The target was a putative restriction endonuclease domain-containing protein from Bacteroidota: MLPEGTLSEVINNVLYMSPAPNFELQRLLSRLFTIMNVYIMENNLGECVFAPVDVFLGDSSVVQPDIIFIANANTGIIKDGKVKGAPDLIVEVLSGNKKHDLQGKKNLYEASGVQEYFIIHPDSKDVITYYLSNNTFVLQESKKEKIKSKILRKTISFL

The starting antibody Fv, with its heavy chain (HC) and light chain (LC) each numbered sequentially: VH: EVQLVQSGAEVKKPGSSVKVSCKASGGPVSATYVSWVRQAPGQGLEWMGGIYPAIQHANYAQKFQGRVTITADESTSTAYMELSSLRSEDTAVYYCARAFFLPDGEVKYSWGQGTLVTVSS VL: NFMLTQPHSVSESPGKTVTISCTRSSGDVDIFLVYWYQQRPGSAPTTVIYRDSKRASGVPDRFSGSIDSSSNSASLTISGLKTEDEADYYCQSDDIDTDSEVFGGGTKLTVL

A model of the two together, with the target as the first chain:
Amino acid sequence: MLPEGTLSEVINNVLYMSPAPNFELQRLLSRLFTIMNVYIMENNLGECVFAPVDVFLGDSSVVQPDIIFIANANTGIIKDGKVKGAPDLIVEVLSGNKKHDLQGKKNLYEASGVQEYFIIHPDSKDVITYYLSNNTFVLQESKKEKIKSKILRKTISFL
Amino acid sequence: EVQLVQSGAEVKKPGSSVKVSCKASGGPVSATYVSWVRQAPGQGLEWMGGIYPAIQHANYAQKFQGRVTITADESTSTAYMELSSLRSEDTAVYYCARAFFLPDGEVKYSWGQGTLVTVSS
Amino acid sequence: NFMLTQPHSVSESPGKTVTISCTRSSGDVDIFLVYWYQQRPGSAPTTVIYRDSKRASGVPDRFSGSIDSSSNSASLTISGLKTEDEADYYCQSDDIDTDSEVFGGGTKLTVL
């Protein structure tokens, strides 16, 4: 029973605690969010928010993605001030030694119906990209310093 | 009503620089993207670059990389475009453009009136 | 080089319908997003269409936009033509590989 707003995640009933974020990581995320959210708002595409935000994926998982996008057609997952369902787009920055974040989260988001999943390497700025196709994430060509989104119909350069 | 007002026309010599301003009035617009577009006499529109003022993040067209600098001053709601090493083919009308969010959730797109820059010897 | 190609000019009579095409030279079939601008003689441009088909605030519903991503083309259609529609029209899209805005060459609409 952790306090609301605690920096933690539950993935398939397993609790994971997070250390306090690094300033440089947070600066990267705030810049990327600003660029994304300005574009999303200018085009009235949906809702874009950043961590910490609890996203409930079924009965066994609660995640706190770094950035989420929820398209207008999917805003029904926003219930009672919480996100109860799969966002359309998730961005996460790869943290330290969290290899379970790569595979465990990929599998969870795929099964939950997340349409686009972006993983940013904080040092190299390489972006690992998955698009959902026939209920399976399909790995795309890696991009440096860019988020290429089919849902947003935009490539976002964040550096 | 939000308006974009640009600085006045300028006459410049080759090799010099010009800095055009674009001021938003009638409301705060610090969270929006500002685009800079030019039009040479008798020619079409050409994108030069743009900026996200809140984070000072600018993108530039490759043609102008190294010659153009786009900045913003949030305290005055003003964006700037500076073009250096001017040549006669830089003679053009320079426009700023940006989107504004209306209370009803609609978006209004606005263009400045344009700034004529003439480069002549 | 990513390019947008428009016809140099089109003409049509008042009350009729005109369609202005915009064809991109390349791009991802899944990512094609087009804006349209109107520029009357001696004036700054104004935004007519954003996001392929959405009319900017204050634009009459006789203006419409569409895309066909499989053929790399976009269209601006103006029905019930009026003499005030006489202007230059520009399409614009992103070169998604460079995150750059690219304009078409422009189309001069004459209303005869």

All structures and binding changes described here were computed predictions, not measurements.

The first mutant carried LC I96R, in CDR-L3, and its predicted affinity was greatly diminished. The isoleucine had rested against target K148 and made a backbone hydrogen bond to target T155. With arginine, the complex could not be modelled reliably, so the new contacts were unknown. A positive charge beside the target's lysines was a plausible cause. The starting design remained the parent sequence.

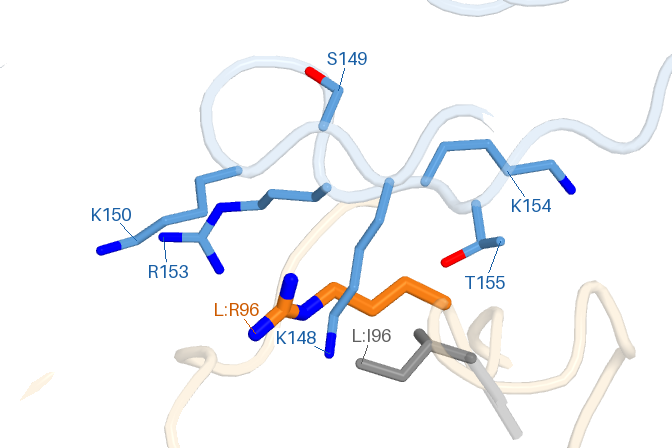
LC I96R is shown with the old side chain in gray, the new one in orange, and target residues including K148, K154 and T155 in blue. Throughout, dashed lines are the polar contacts of just the one model drawn; the discussion ignores those that don't recur across predictions.

When LC D94E was introduced into the same loop, binding was predicted to weaken sharply. The aspartate had formed a salt bridge with target K154, whereas the mutant had no dependable placement on the target. Glutamate keeps the charge and adds a methylene, which suggested that reach and geometry mattered here. The swap was dropped.

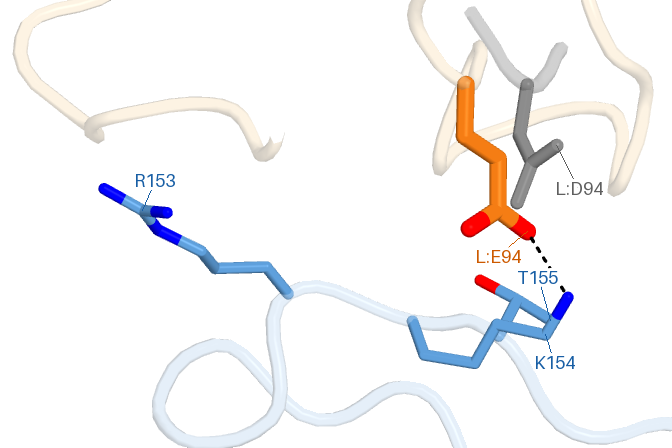
LC D94E is shown with target R153, K154 and T155.

LC D30G, in CDR-L1, produced tighter predicted binding than the parent sequence. The aspartate's salt bridge with target K150 gave way to a backbone hydrogen bond from glycine to target R153. Nearby, LC F32 settled against target K154, while LC I31 eased away from target R153. LC L33 took over contact with target N43 from LC R51, which gained a hydrogen bond to the target N44 backbone and escaped the like charge of target R153. Removing the aspartate apparently allowed a better overall fit, and the swap was kept.

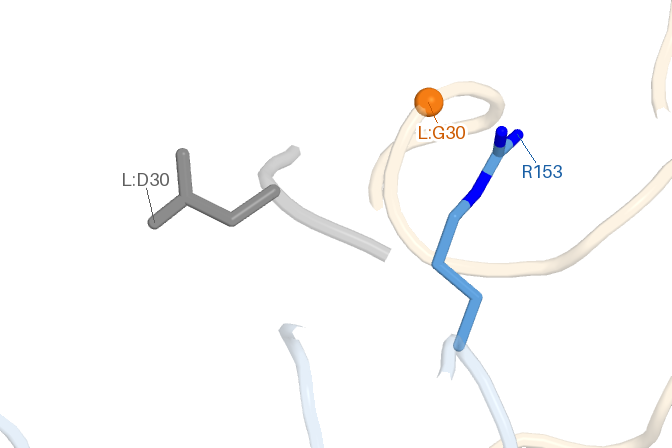
LC D30G is shown with target R153, the old binder laid onto the new pose.

The LC I31K mutant roughly kept its predicted affinity. This CDR-L1 isoleucine had only grazed target K150, R153 and K154, and the lysine grazed R153 alone, while LC F32 lost its contact with target K154. The position was probably too loosely engaged for a positive charge to cost much. The parent sequence stayed as it was.

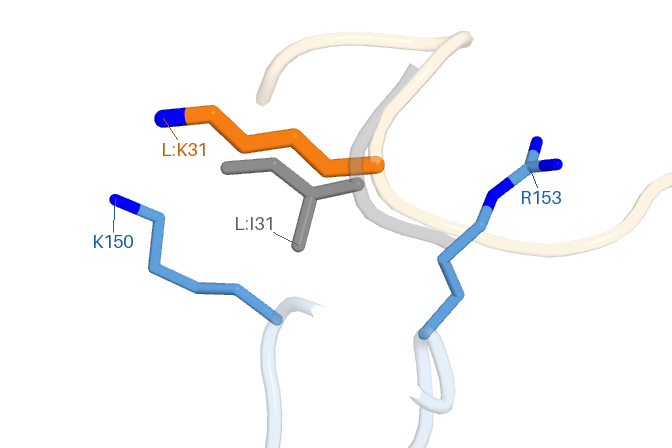
LC I31K is shown with target K150 and R153.

The mutant combining HC N59S, LC I31V and LC Y35H was severely impaired in predicted binding. HC N59, in CDR-H2, had brushed target S157, and LC I31 had been similarly peripheral, but LC Y35, in CDR-L1, had hydrogen-bonded to target N43. The shorter histidine might have failed to reach that partner. However, no trustworthy complex emerged, and none of the swaps could be blamed individually. All were discarded.

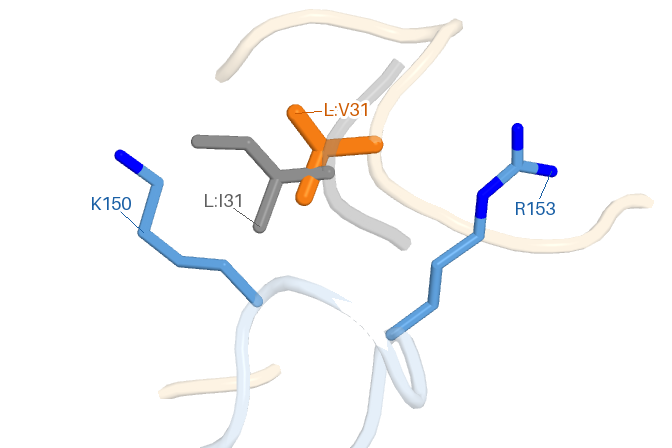
LC I31V is shown with target K150 and R153.

For HC Y52A, HC H57Y and HC F101I together, predicted affinity fell far below that of the parent sequence. In CDR-H2, HC Y52 had covered target I35 and V38, while HC H57 had lain against target I35, F158 and L159 and hydrogen-bonded to the target S157 backbone. In CDR-H3, HC F101 had met target V38, M41 and E42. The mutant could not be placed with confidence and was set aside. Changing these rings at once probably spoiled the fit to a largely hydrophobic surface, though each swap's share was unresolved.

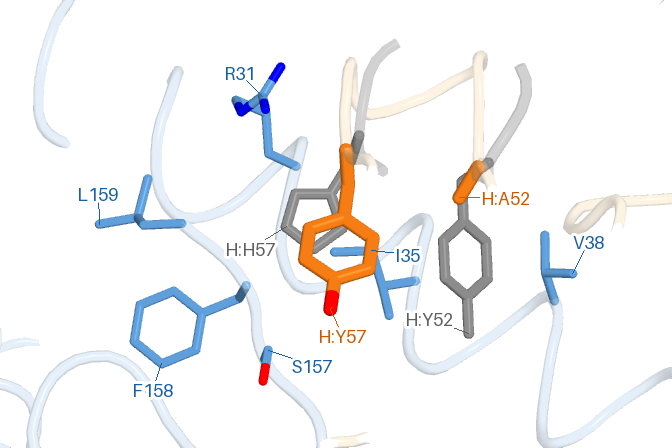
HC H57Y and HC Y52A are shown with target residues including I35, V38 and F158, the mutant laid onto the earlier design's pose.

With HC Y109K introduced into CDR-H3, binding was predicted to improve. The tyrosine had hydrogen-bonded to the backbone of target E42, whereas the lysine only skimmed target E42 and N43, so the contacts did not explain the gain. Attraction between the lysine and the acidic target E42 was one possibility. This mutant became the parent sequence.

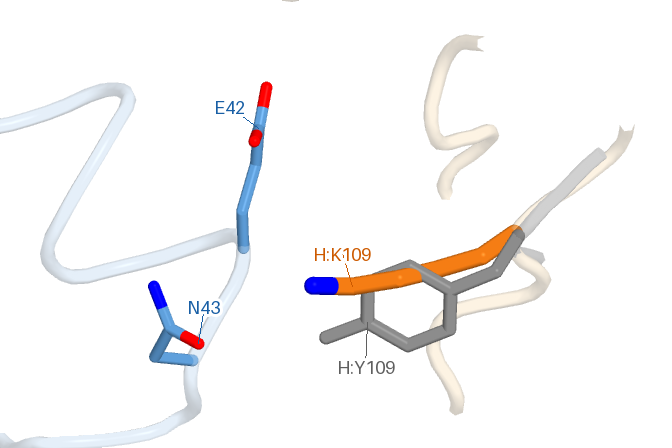
HC Y109K is shown with target E42 and N43.

LC I96M gave predicted binding about equivalent to that of the parent sequence. The isoleucine's backbone hydrogen bond to target T155 was lost, and methionine made only faint contact with target K148 and T155. Set beside the arginine result, this suggested that the site accepted a long, flexible side chain if it was uncharged. The swap was not adopted here.

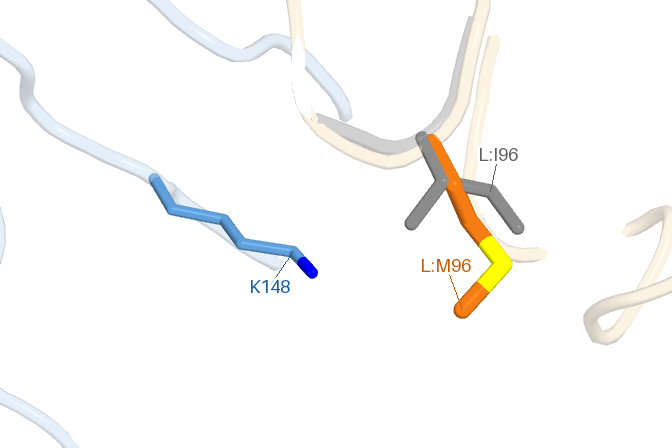
LC I96M is shown with target K148.

The LC F32S mutant gained predicted affinity. In CDR-L1, serine preserved the backbone hydrogen bond to target R153 but gave up the ring's contacts with target R153 and K154. LC I96 now leaned on target K148 and K154, and HC T32 reached target E42, although HC H57 lost target F158. A small polar residue may have suited this charged surface better than a bulky ring, letting neighbouring loops settle. The swap was carried forward.

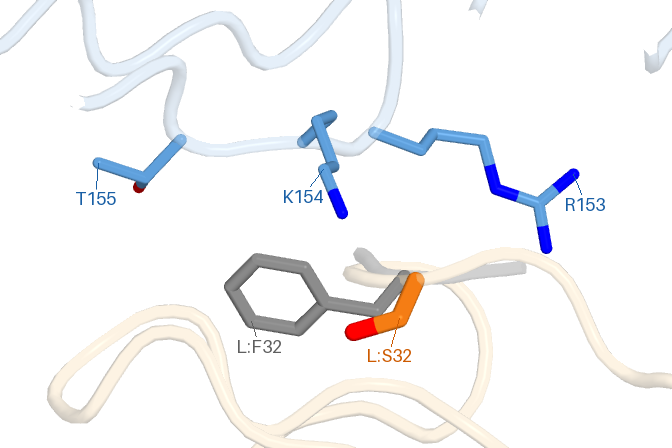
LC F32S is shown with target R153, K154 and T155.

In predicted binding, the LC G30A mutant was essentially unchanged. Alanine made the same backbone hydrogen bond to target R153 as glycine. The earlier gain at this position therefore seemed to come from removing the aspartate rather than from glycine's unusual flexibility. The parent sequence kept its glycine.

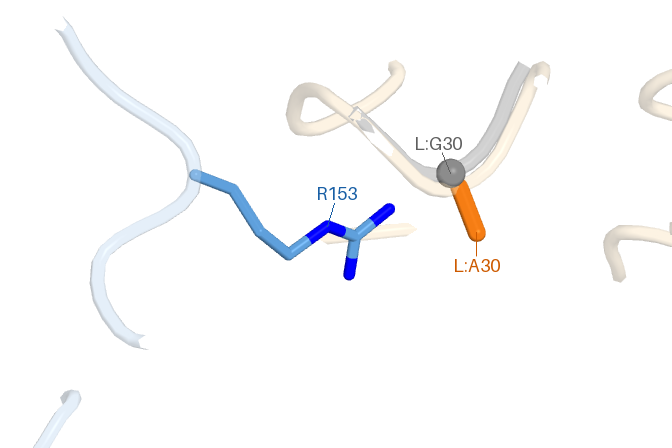
LC G30A is shown with target R153.

For LC Y50H, a framework swap, predicted affinity was diminished. The tyrosine had pressed against target N43, but histidine found no consistent contact, and the adjacent LC R51 lost its hold on target L45. The smaller ring probably could not span the gap, a sign that framework residues can contribute directly to an interface. The tyrosine stayed.

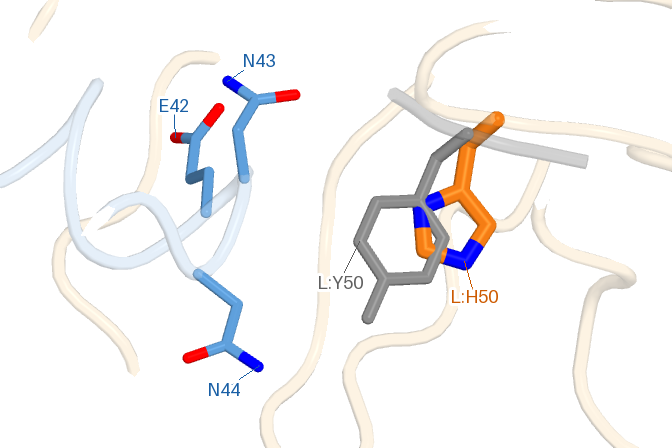
LC Y50H is shown with target E42, N43 and N44.

When LC I31V, LC Y35N and LC D52K were introduced together, binding was predicted to weaken greatly. LC V31 remained marginal, like the isoleucine, and LC N35 lost the tyrosine's hydrogen bond to target N43. In CDR-L2, LC K52 placed a positive charge beside target R153, where aspartate had made a salt bridge. LC R51 gained contact with target N43, but LC S32, L33 and Y50 lost interactions with target R153, Y39 and N43, respectively. Charge repulsion and the shortened side chain at LC 35 were both likely contributors, though they could not be separated. The mutant was dropped.

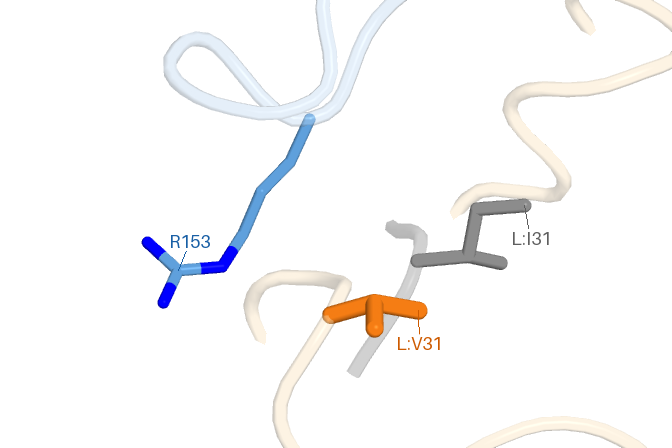
LC I31V is shown with target R153.

HC T32S, LC I96M and LC D99N together produced tighter predicted binding than the parent sequence. In CDR-H1, threonine's contact with target E42 softened to serine's light touch on target V38 and E42. LC M96 kept the isoleucine's contacts and added target R153. LC D99 had by then only brushed target K154, T155 and S157, whereas asparagine lay against T155 and hydrogen-bonded to its backbone and to S157. LC D97 also gained a backbone hydrogen bond to target K146. An amide can both donate and accept hydrogen bonds, which may have suited this target strand. Still, no swap could take sole credit, and LC I96M alone had been neutral in an earlier background. All three entered the parent sequence.

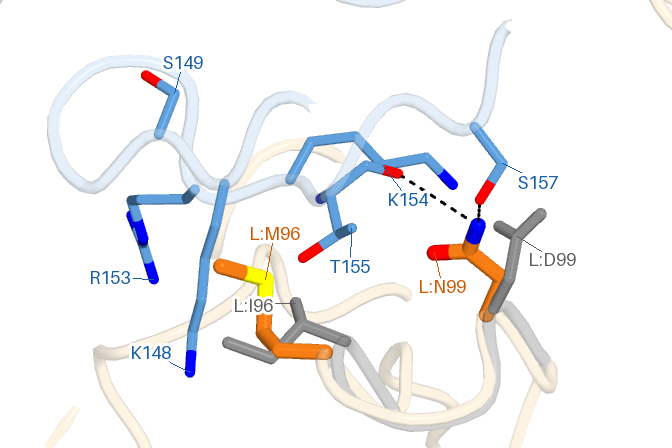
LC I96M and LC D99N are shown with target residues including K148, R153, T155 and S157.

The HC Y52R mutant lost a great deal of predicted affinity. Tyrosine had spanned target I35 and V38, while arginine held only I35. Although HC V107 gained contact with target M41, HC Y33 lost its backbone hydrogen bond to target E42, and HC I55 lost both its backbone hydrogen bond to target R31 and its contact with target T34. A flexible, charged side chain seemed a poor substitute for a ring on this hydrophobic helix face, and the swap was rejected.

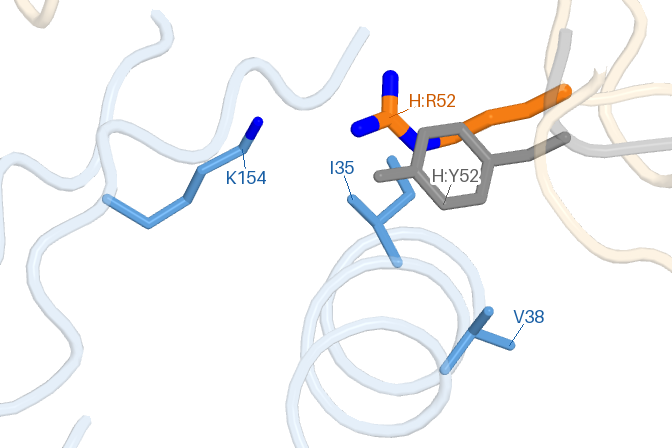
HC Y52R is shown with target I35, V38 and K154.

Predicted binding of the LC D97E mutant was about unchanged. In CDR-L3, glutamate retained the aspartate's backbone hydrogen bond to target K146 and salt bridge with target K148, and added a salt bridge with target K143. The extra pairing brought no clear benefit, perhaps because surface charges are already well solvated. The swap was not kept.

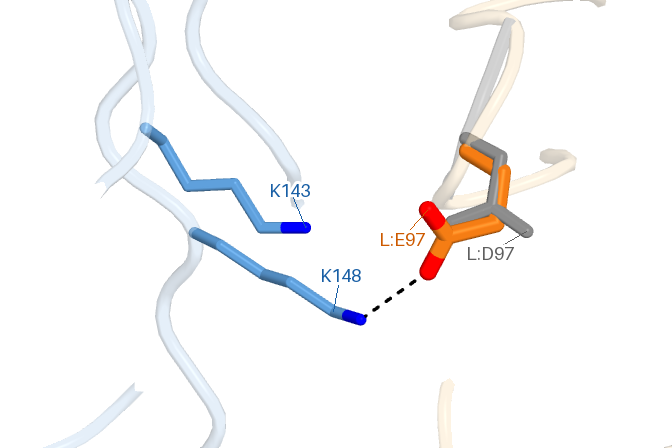
LC D97E is shown with target K143 and K148.

The best design overall carried HC T32S and Y109K with LC D30G, F32S, I96M and D99N, and was predicted to bind far better than the start: VH: EVQLVQSGAEVKKPGSSVKVSCKASGGPVSASYVSWVRQAPGQGLEWMGGIYPAIQHANYAQKFQGRVTITADESTSTAYMELSSLRSEDTAVYYCARAFFLPDGEVKKSWGQGTLVTVSS VL: NFMLTQPHSVSESPGKTVTISCTRSSGDVGISLVYWYQQRPGSAPTTVIYRDSKRASGVPDRFSGSIDSSSNSASLTISGLKTEDEADYYCQSDDMDTNSEVFGGGTKLTVL

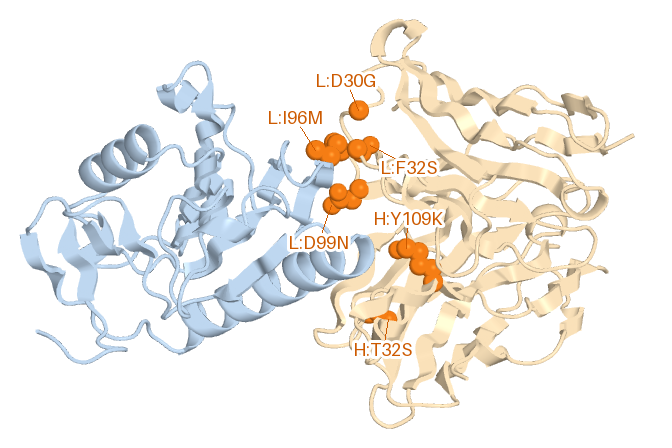
The whole final complex is shown with the target in pale blue, the binder in pale orange, and the side chains that differ from the start as orange spheres.

The predictions favored hydrophobic and aromatic side chains against the target helix running through I35, V38 and M41. HC Y52 had the clearest support, with HC I55, H57 and F101 alongside it, and lysine was preferred to tyrosine at HC 109, near target E42. Around target N43, they favored keeping tyrosine at LC 50 and, less certainly, at LC 35.

Against the target's basic strand, they favored aspartate at LC 94 for target K154 and probably at LC 52 for target R153. Small, uncharged residues did best at LC 30 and 32, where backbone hydrogen bonds engaged target R153. LC 96 suited isoleucine or methionine, and asparagine at LC 99 belonged to a favorable combination.

The changes to avoid were arginine at HC 52 or LC 96, a longer acid at LC 94, histidine at LC 50 and, most likely, charge reversal at LC 52. Salt bridges alone were a poor guide: predicted binding improved despite a lost bridge at LC 30 and stood still with an added one at LC 97, so the fit of each side chain appeared to matter as much as its charge.